The target is the Mic1 domain-containing protein from Chrysotila carterae.

Target sequence: MLERLGESEETHDAVMRLLLKQGKLLSCCRFIRQHRLFAYPPRTVLAAAAASDDRLLFRAIYLFFLQRNEVWRGSADFVVAEDCEEFTALFQQRESTEAAAARGL

Starting minibinder sequence: NKYSPETQEKIREIMLLHADFLVDIGEEKVAEKLEEVAKSSSYSVEILKEILENVKKLREKYGKNDPVVKQILSNLIMLIEGKIAQ

Folding the sequences together gives this model.
Amino acid sequence: MLERLGESEETHDAVMRLLLKQGKLLSCCRFIRQHRLFAYPPRTVLAAAAASDDRLLFRAIYLFFLQRNEVWRGSADFVVAEDCEEFTALFQQRESTEAAAARGL
Amino acid sequence: NKYSPETQEKIREIMLLHADFLVDIGEEKVAEKLEEVAKSSSYSVEILKEILENVKKLREKYGKNDPVVKQILSNLIMLIEGKIAQ
Repeated sequence: MLERLGESEETHDAVMRLLLKQGKLLSCCRFIRQHRLFAYPPRTVLAAAAASDDRLLFRAIYLFFLQRNEVWRGSADFVVAEDCEEFTALFQQRESTEAAAARGL
Repeated sequence: NKYSPETQEKIREIMLLHADFLVDIGEEKVAEKLEEVAKSSSYSVEILKEILENVKKLREKYGKNDPVVKQILSNLIMLIEGKIAQ
């Protein structure tokens, strides 16, 4: 049985690598959702987002992976995936810095 | 005041990601309106305020007993409020 290129795990990994190389992190998230890559490890995308200076981007991507692991748990298609635990402290730190900046201004 | 073109495009993409989330929880009509506004270069503040009120109601509906959903919808509310302030 021949698998279609867009449906194989190897093809999905290749597209993810291309999107990551292009820095299109939000496209990574939409691709993960579209192709139900619920086991795709969040570290690769989140580490790239964390390395950027873009707090809006990091927050959106962190919440995407949080929703993937929490909101869809009951779905027949859901595969338990690595959670965002190693980035939780960074997320909380950035939220706290933003709140302090708003107050101190 | 005004977001840079790069930031505006990023906010557009983030809003589209949130529209995907709304589809996933079964709120296709609000998702469609959000997607339309995110993709449009021209929209009224009244449309944004309507979407904002709908999302606030959804936060009460789904976020009361689900802190993850509450966080996601709160982020969307912040993005819509930012667009209204533009």

Every structure here, and every verdict on whether binding rose, fell or held steady, was computed rather than measured.

## Trial 1: D20E, D24R and V69I

On the binder's helix 1, Asp20 formed salt bridges with the target's Arg30 and Arg33, and Asp24 also paired with Arg33. Binder Val69, on helix 4, had no consistent contact. With D20E, D24R and V69I, the binder was predicted to bind far more loosely than the parent sequence, meaning the best design so far.

The variant could not be placed reliably on the target. Putting a positive charge opposite Arg33 is the obvious suspect, though D24R was not tested alone.

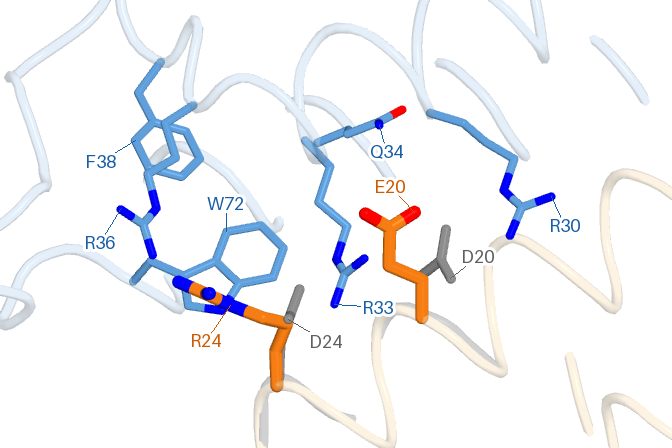
D24R and D20E laid onto the parent's pose near target Arg30 and Arg33, with old side chains gray, new ones orange and target residues blue. Throughout, dashed lines are the polar contacts of just the one model drawn; the text follows the consensus of the predictions, so the two can differ.

## Trial 2: K10Y, F21S and N75Y

Binder Lys10 formed a salt bridge with target Asp54, Phe21 rested on target Gln67 and Val71, and Asn75 met target Arg59 and Leu63. For predicted binding, the combination of K10Y, F21S and N75Y was strongly detrimental.

The binder shifted, bringing Tyr10 against target Leu26 and Leu56 and Tyr75 against Leu63 and Gln67, while little Ser21 only grazed the surface. The Asp54 salt bridge vanished, as did binder Asp20's bridge to Arg33, and the new packing probably could not compensate.

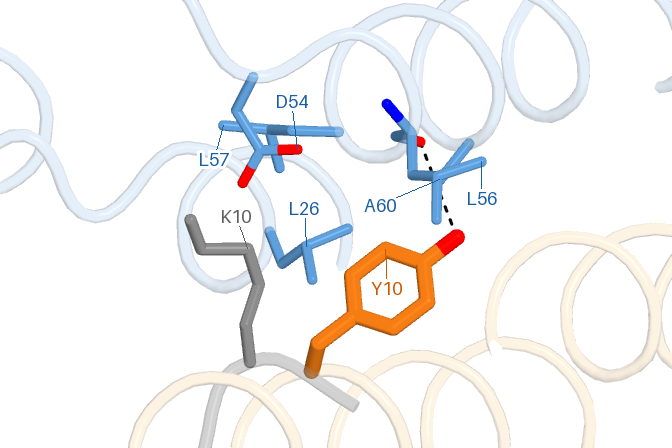
K10Y beside target Leu26, Asp54 and Leu56.

## Trial 3: D20N

D20N removed the charge from the binder aspartate that bridged target Arg30 and Arg33, while roughly preserving its shape. When binding was computed, the result was a large loss relative to the parent sequence.

Asn20 still lay against Arg33, but its salt bridges were gone, and binder Leu17 lost contact with target Phe64. So conservative a substitution suggests that the negative charge itself mattered beside these arginines.

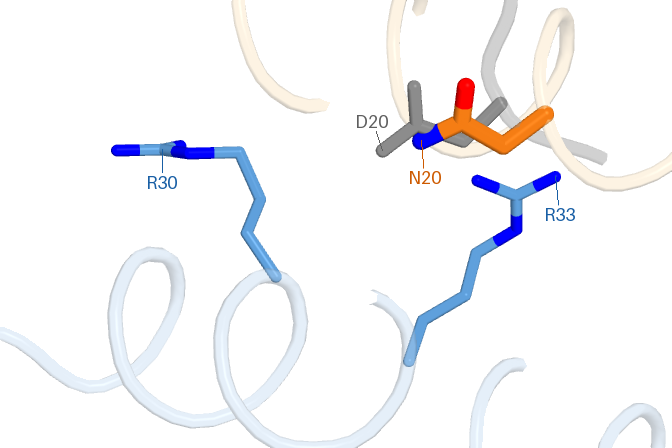
D20N with target Arg30 and Arg33.

## Trial 4: Q71L

Binder Gln71, on helix 4, leaned on target Leu63, and Q71L made it hydrophobic. The variant's predicted grip was about as tight as before, so the parent sequence stayed.

Leu71 touched target Phe91 instead. One packing contact seems to have been traded for another of similar worth.

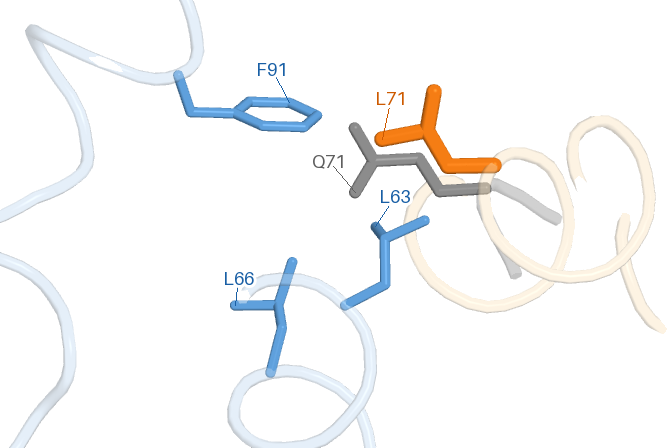
Q71L near target Leu63, Leu66 and Phe91.

## Trial 5: L16Q, D20E and D24S

All three positions lay on helix 1, where Leu16 brushed target Arg30, Asp20 paired with Arg30 and Arg33, and Asp24 paired with Arg33. Carrying L16Q, D20E and D24S, the binder was expected to bind more loosely.

Gln16 remained peripheral and Glu20 kept both salt bridges, but Ser24 made no lasting contact. Binder Phe21 also slipped off target Val71. Losing the acid at position 24 is a plausible cause, although the longer side chain at 20 may have contributed.

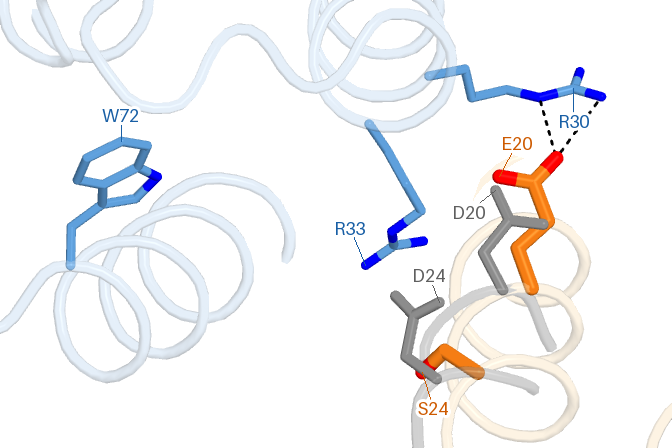
D20E and D24S with target Arg30, Arg33 and Trp72.

## Trial 6: V68L

V68L enlarged a helix 4 side chain that sat against target Leu66 and Glu70. For modelled binding, the substitution was neutral, and it was not kept.

Leu68 retained both neighbors and reached target Gln67, while binder Phe21 lost touch with target Val71. The gains and losses may have cancelled out.

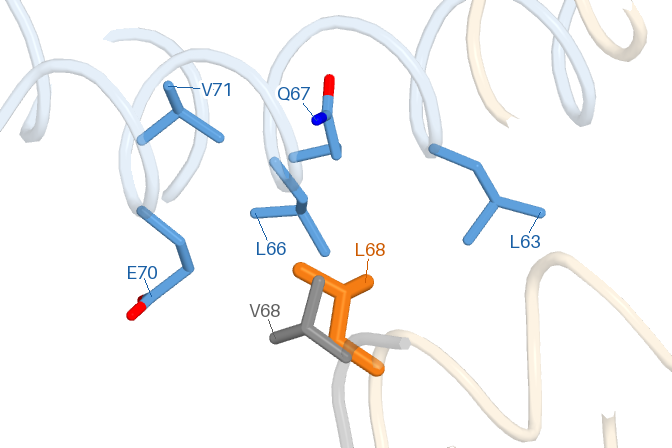
V68L among target Leu66, Gln67 and Glu70.

## Trial 7: F21Q

F21Q replaced the helix 1 aromatic ring lying on target Gln67 and Val71 with a flexible amide. The computed result for binding was a gain over the parent sequence, and F21Q was carried forward.

Gln21 hydrogen-bonded to target Gln67 and the backbone of Leu63, and nestled against Phe64 and Gln67. An amide can both donate and accept hydrogen bonds, which probably suited this partly polar patch better than a ring did. Other contacts adjusted too, with binder His18 reaching target Ala60 and Ile11 leaving target Leu56.

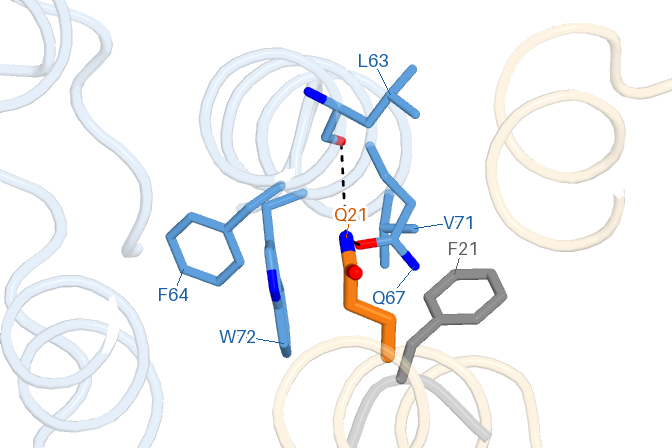
F21Q with target Leu63, Phe64, Gln67 and Val71.

## Trial 8: M78Y

In the new parent sequence, Met78 on helix 4 only skimmed target Leu56 and Arg59. After M78Y, the predicted grip was essentially no tighter or looser, and methionine stayed.

Tyr78 lay against target Ala102 and Arg103 and hydrogen-bonded to their backbone. These residues sit near the end of the target chain, where flexibility might make extra contacts worth little.

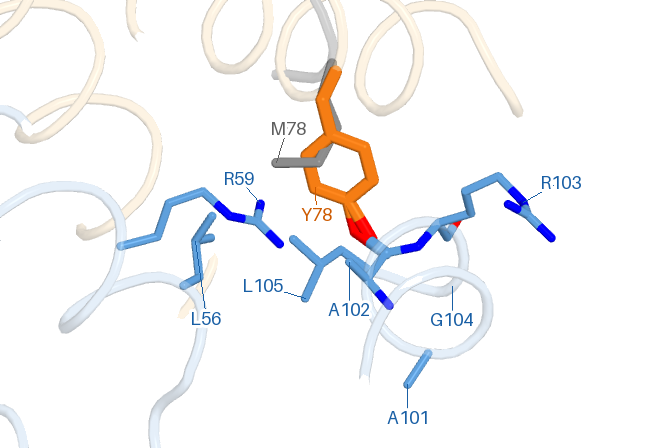
M78Y near target Leu56, Arg59, Ala102 and Arg103.

## Trial 9: L16V

L16V shortened the helix 1 leucine that lightly touched target Arg30. This binder was predicted to bind much like the parent sequence and did not replace it.

The pose moved, settling Val16 against Arg30 and giving binder Glu13 a hydrogen bond to target Ser27. Meanwhile, Gln21 lost its bond to target Leu63 and its contact with Phe64. The rearrangement looks like an even exchange.

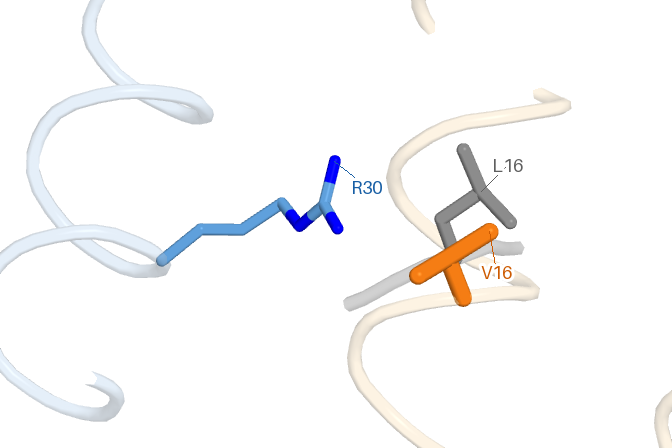
L16V beside target Arg30.

## Trial 10: L16I, L17Y and V23I

Binder Leu17 was tucked against target Cys29, Arg30 and Phe64, whereas Leu16 and Val23 merely brushed target Arg30 and Arg33, respectively. Together, L16I, L17Y and V23I were highly detrimental to predicted binding.

No dependable pose emerged. The two isoleucine substitutions were mild and peripheral, so suspicion falls on Tyr17, whose ring and hydroxyl may not have fitted the space leucine occupied.

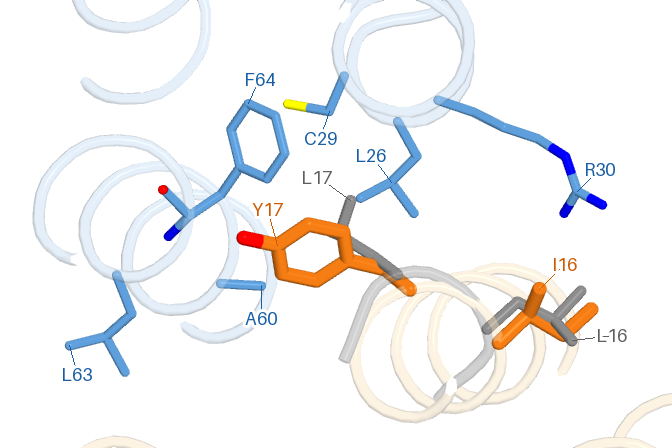
L17Y and L16I with target Cys29, Arg30 and Phe64.

## Trial 11: V68T

Binder Val68 touched target Leu66 and Gln67, and V68T swapped one of its methyl groups for a hydroxyl. Computed binding came out level with the parent sequence, which was retained.

Thr68 preserved the packing and added a hydrogen bond to target Glu70. However, binder Asp66 also came close to that glutamate, and repulsion between the acids may have offset the new bond.

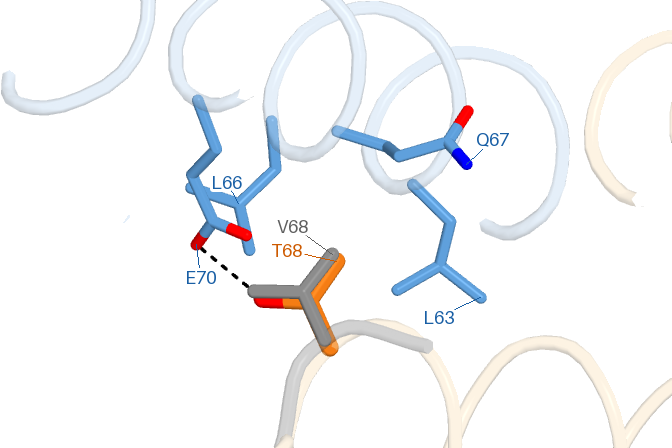
V68T among target Leu66, Gln67 and Glu70.

## Trial 12: E13K, I72M and L79V

On helix 1, Glu13 lay against target Leu26. On helix 4, Ile72 contacted target Leu63 and Gln67, and Leu79 met target Leu56. With E13K, I72M and L79V, the predicted grip was tighter than before, and all three joined F21Q in the parent sequence.

The contacts do not readily explain the gain. Lys13 still touched Leu26, while Met72 and Val79 made only glancing contact. Binder Asn75 regained target Leu63, but Gln21 lost its hydrogen bond to that residue's backbone, suggesting that this bond was dispensable.

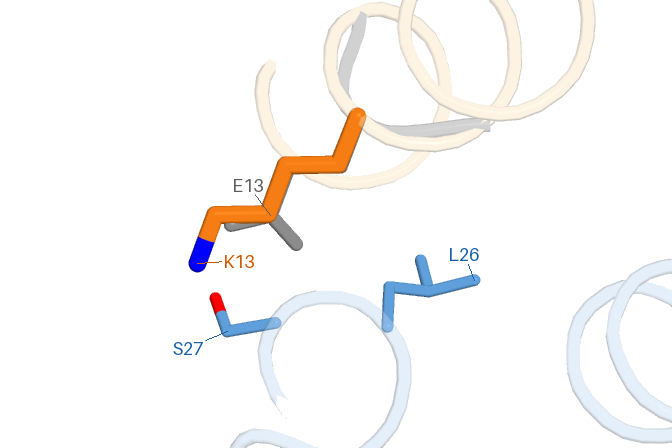
E13K beside target Leu26 and Ser27.

## Trial 13: L17E, V68M and V79A

Binder Leu17 sat on target Cys29 and Phe64, Val68 touched target Leu66, Gln67 and Glu70, and Val79 just reached target Leu56. With L17E, V68M and V79A, the binder was predicted to bind much more loosely.

Its position on the target was uncertain. Position 68 had tolerated other side chains and position 79 was marginal, so the likeliest cause is Glu17. Burying a carboxylate against a nonpolar surface strips away its water without supplying a partner.

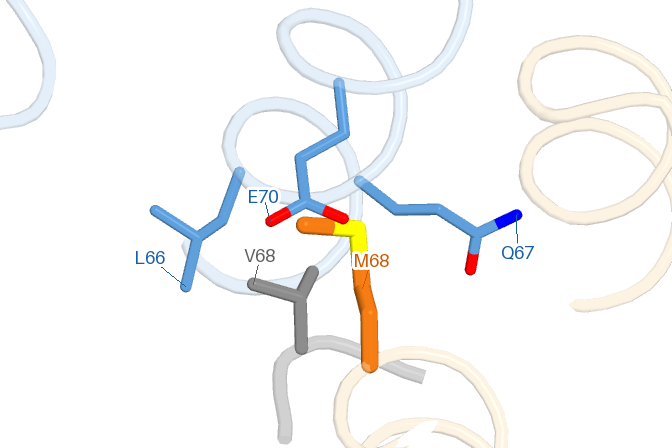
V68M laid onto the parent's pose near target Leu66, Gln67 and Glu70.

## Trial 14: L16T, L17W and D66E

Binder Leu16 rested on target Arg30, Leu17 on target Cys29 and Phe64, and the loop residue Asp66 lay near target Glu70. For expected binding, the trio of L16T, L17W and D66E was severely detrimental.

There was no trustworthy complex to inspect. Tryptophan may have been too bulky for position 17, echoing the tyrosine variant, while Glu66 preserved a potentially repulsive charge. Their effects cannot be separated from each other or from that of Thr16.

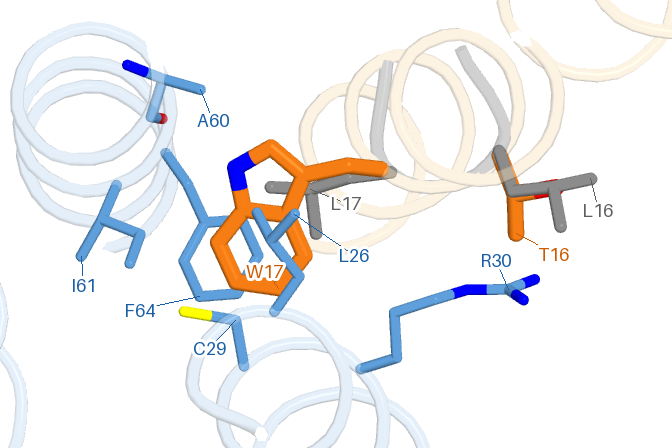
L17W and L16T laid onto the parent's pose near target Cys29, Arg30 and Phe64.

## Trial 15: M72I

M72I restored the binder's original isoleucine where methionine made faint contact with target Leu63 and Gln67. The binding prediction showed a large loss relative to the parent sequence.

Ile72 pressed on Gln67 and the binder shifted. Lys10 lost its packing against target Asp54, Ile14 left target Leu56, and Gln21 gave up a backbone hydrogen bond with Gln67. This reversal shows that Met72 mattered to the prediction alongside Lys13 and Val79. Perhaps its flexible, unbranched chain let the helices seat better.

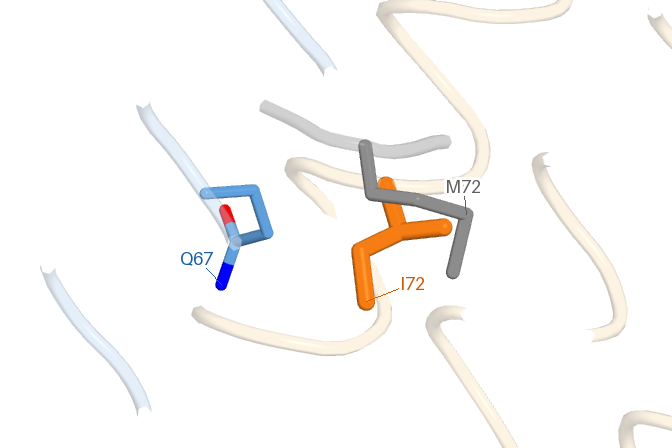
M72I beside target Gln67, with the old binder laid onto the new pose.

## Trial 16: S74D

S74D added a negative charge at a helix 4 position with no regular target contact. The variant's modelled grip was about the same as before, and serine stayed.

Asp74 found no partner on the target either, which probably explains the indifference.

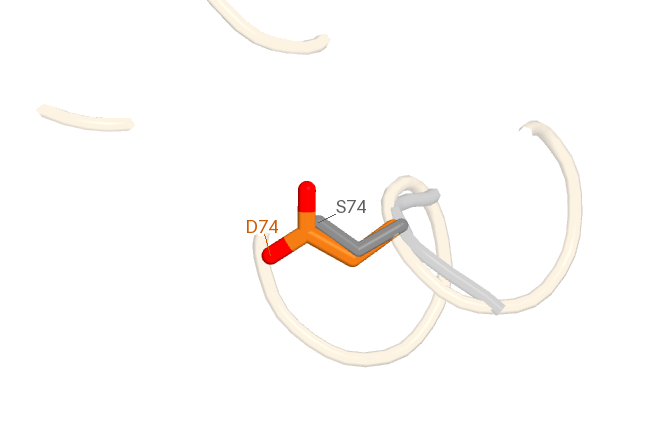
S74D, with no target residue close enough to be drawn.

## Trial 17: H18F

H18F put phenylalanine in place of a helix 1 histidine that scarcely reached target Ala60. The resulting binder was predicted to bind far more loosely.

Phe18 made no stable target contact, and binder Asn75 gained a hydrogen bond to target Arg59. These modest changes do not account for so large a loss.

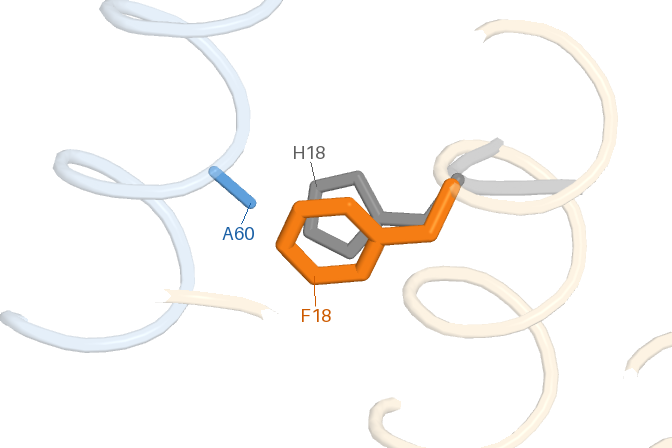
H18F near target Ala60.

## Trial 18: Q21L, M72F and N75S

Binder Gln21 touched target Phe64 and hydrogen-bonded with Gln67, Met72 skimmed target Leu63 and Gln67, and Asn75 lay against target Arg59 and Leu63. For predicted binding, Q21L, M72F and N75S together were sharply detrimental.

Leu21 kept the packing but lost the hydrogen bonds. Phe72 leaned on Gln67, and Ser75 exchanged asparagine's packing for a hydrogen bond to Arg59. The loss fits a preference for an amide at 21 and a flexible chain at 72, though any of the three could have contributed.

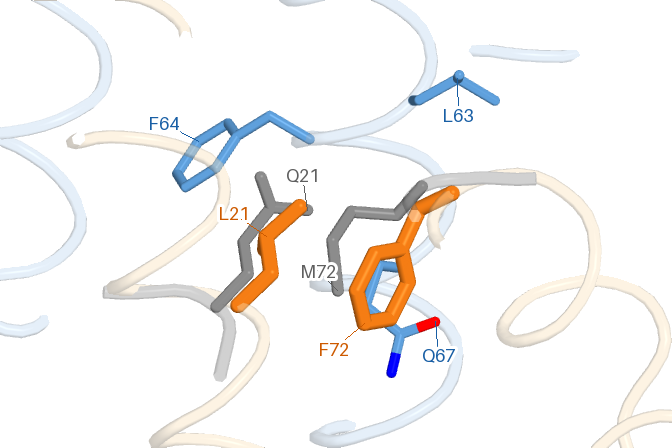
Q21L and M72F with target Leu63, Phe64 and Gln67.

## What the target wants

The best design came from trial 12 and carried E13K, F21Q, I72M and L79V. It was predicted to bind better than the starting design, with a confidently modelled interface.

Its sequence: NKYSPETQEKIRKIMLLHADQLVDIGEEKVAEKLEEVAKSSSYSVEILKEILENVKKLREKYGKNDPVVKQMLSNLIMVIEGKIAQ

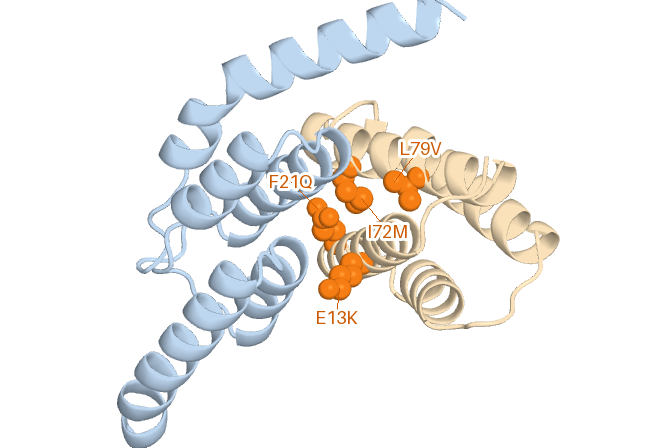
The whole final complex, with the target pale blue, the binder pale orange and side chains that differ from the start as orange spheres.

The predictions favor a binder whose helix 1 places hydrophobic side chains between charged anchors. In the middle, Ile14 covers target Leu26, Leu56 and Ala60, and Leu17 fits against target Cys29 and Phe64. At one end, Lys10 pairs with target Asp54. At the other, Asp20 and Asp24 face the target's Arg30 and Arg33 patch, with the clearest evidence for the charge at 20. Glutamine is favored at 21, where it can hydrogen-bond to target Gln67.

On helix 4, the predictions favor methionine over isoleucine at 72, at least in the final sequence, with Asn75 resting on target Arg59 and Leu63. Binder positions 68, 71, 74 and 78, like 16 on helix 1, accepted the single substitutions tried, but new contacts there brought no clear predicted gain.

The predictions argue against neutralizing binder Asp20 or replacing His18 with phenylalanine. Less directly, since these changes came in combinations, they also discourage giving up the charges at 10 and 24, or putting an aromatic or acidic side chain at 17.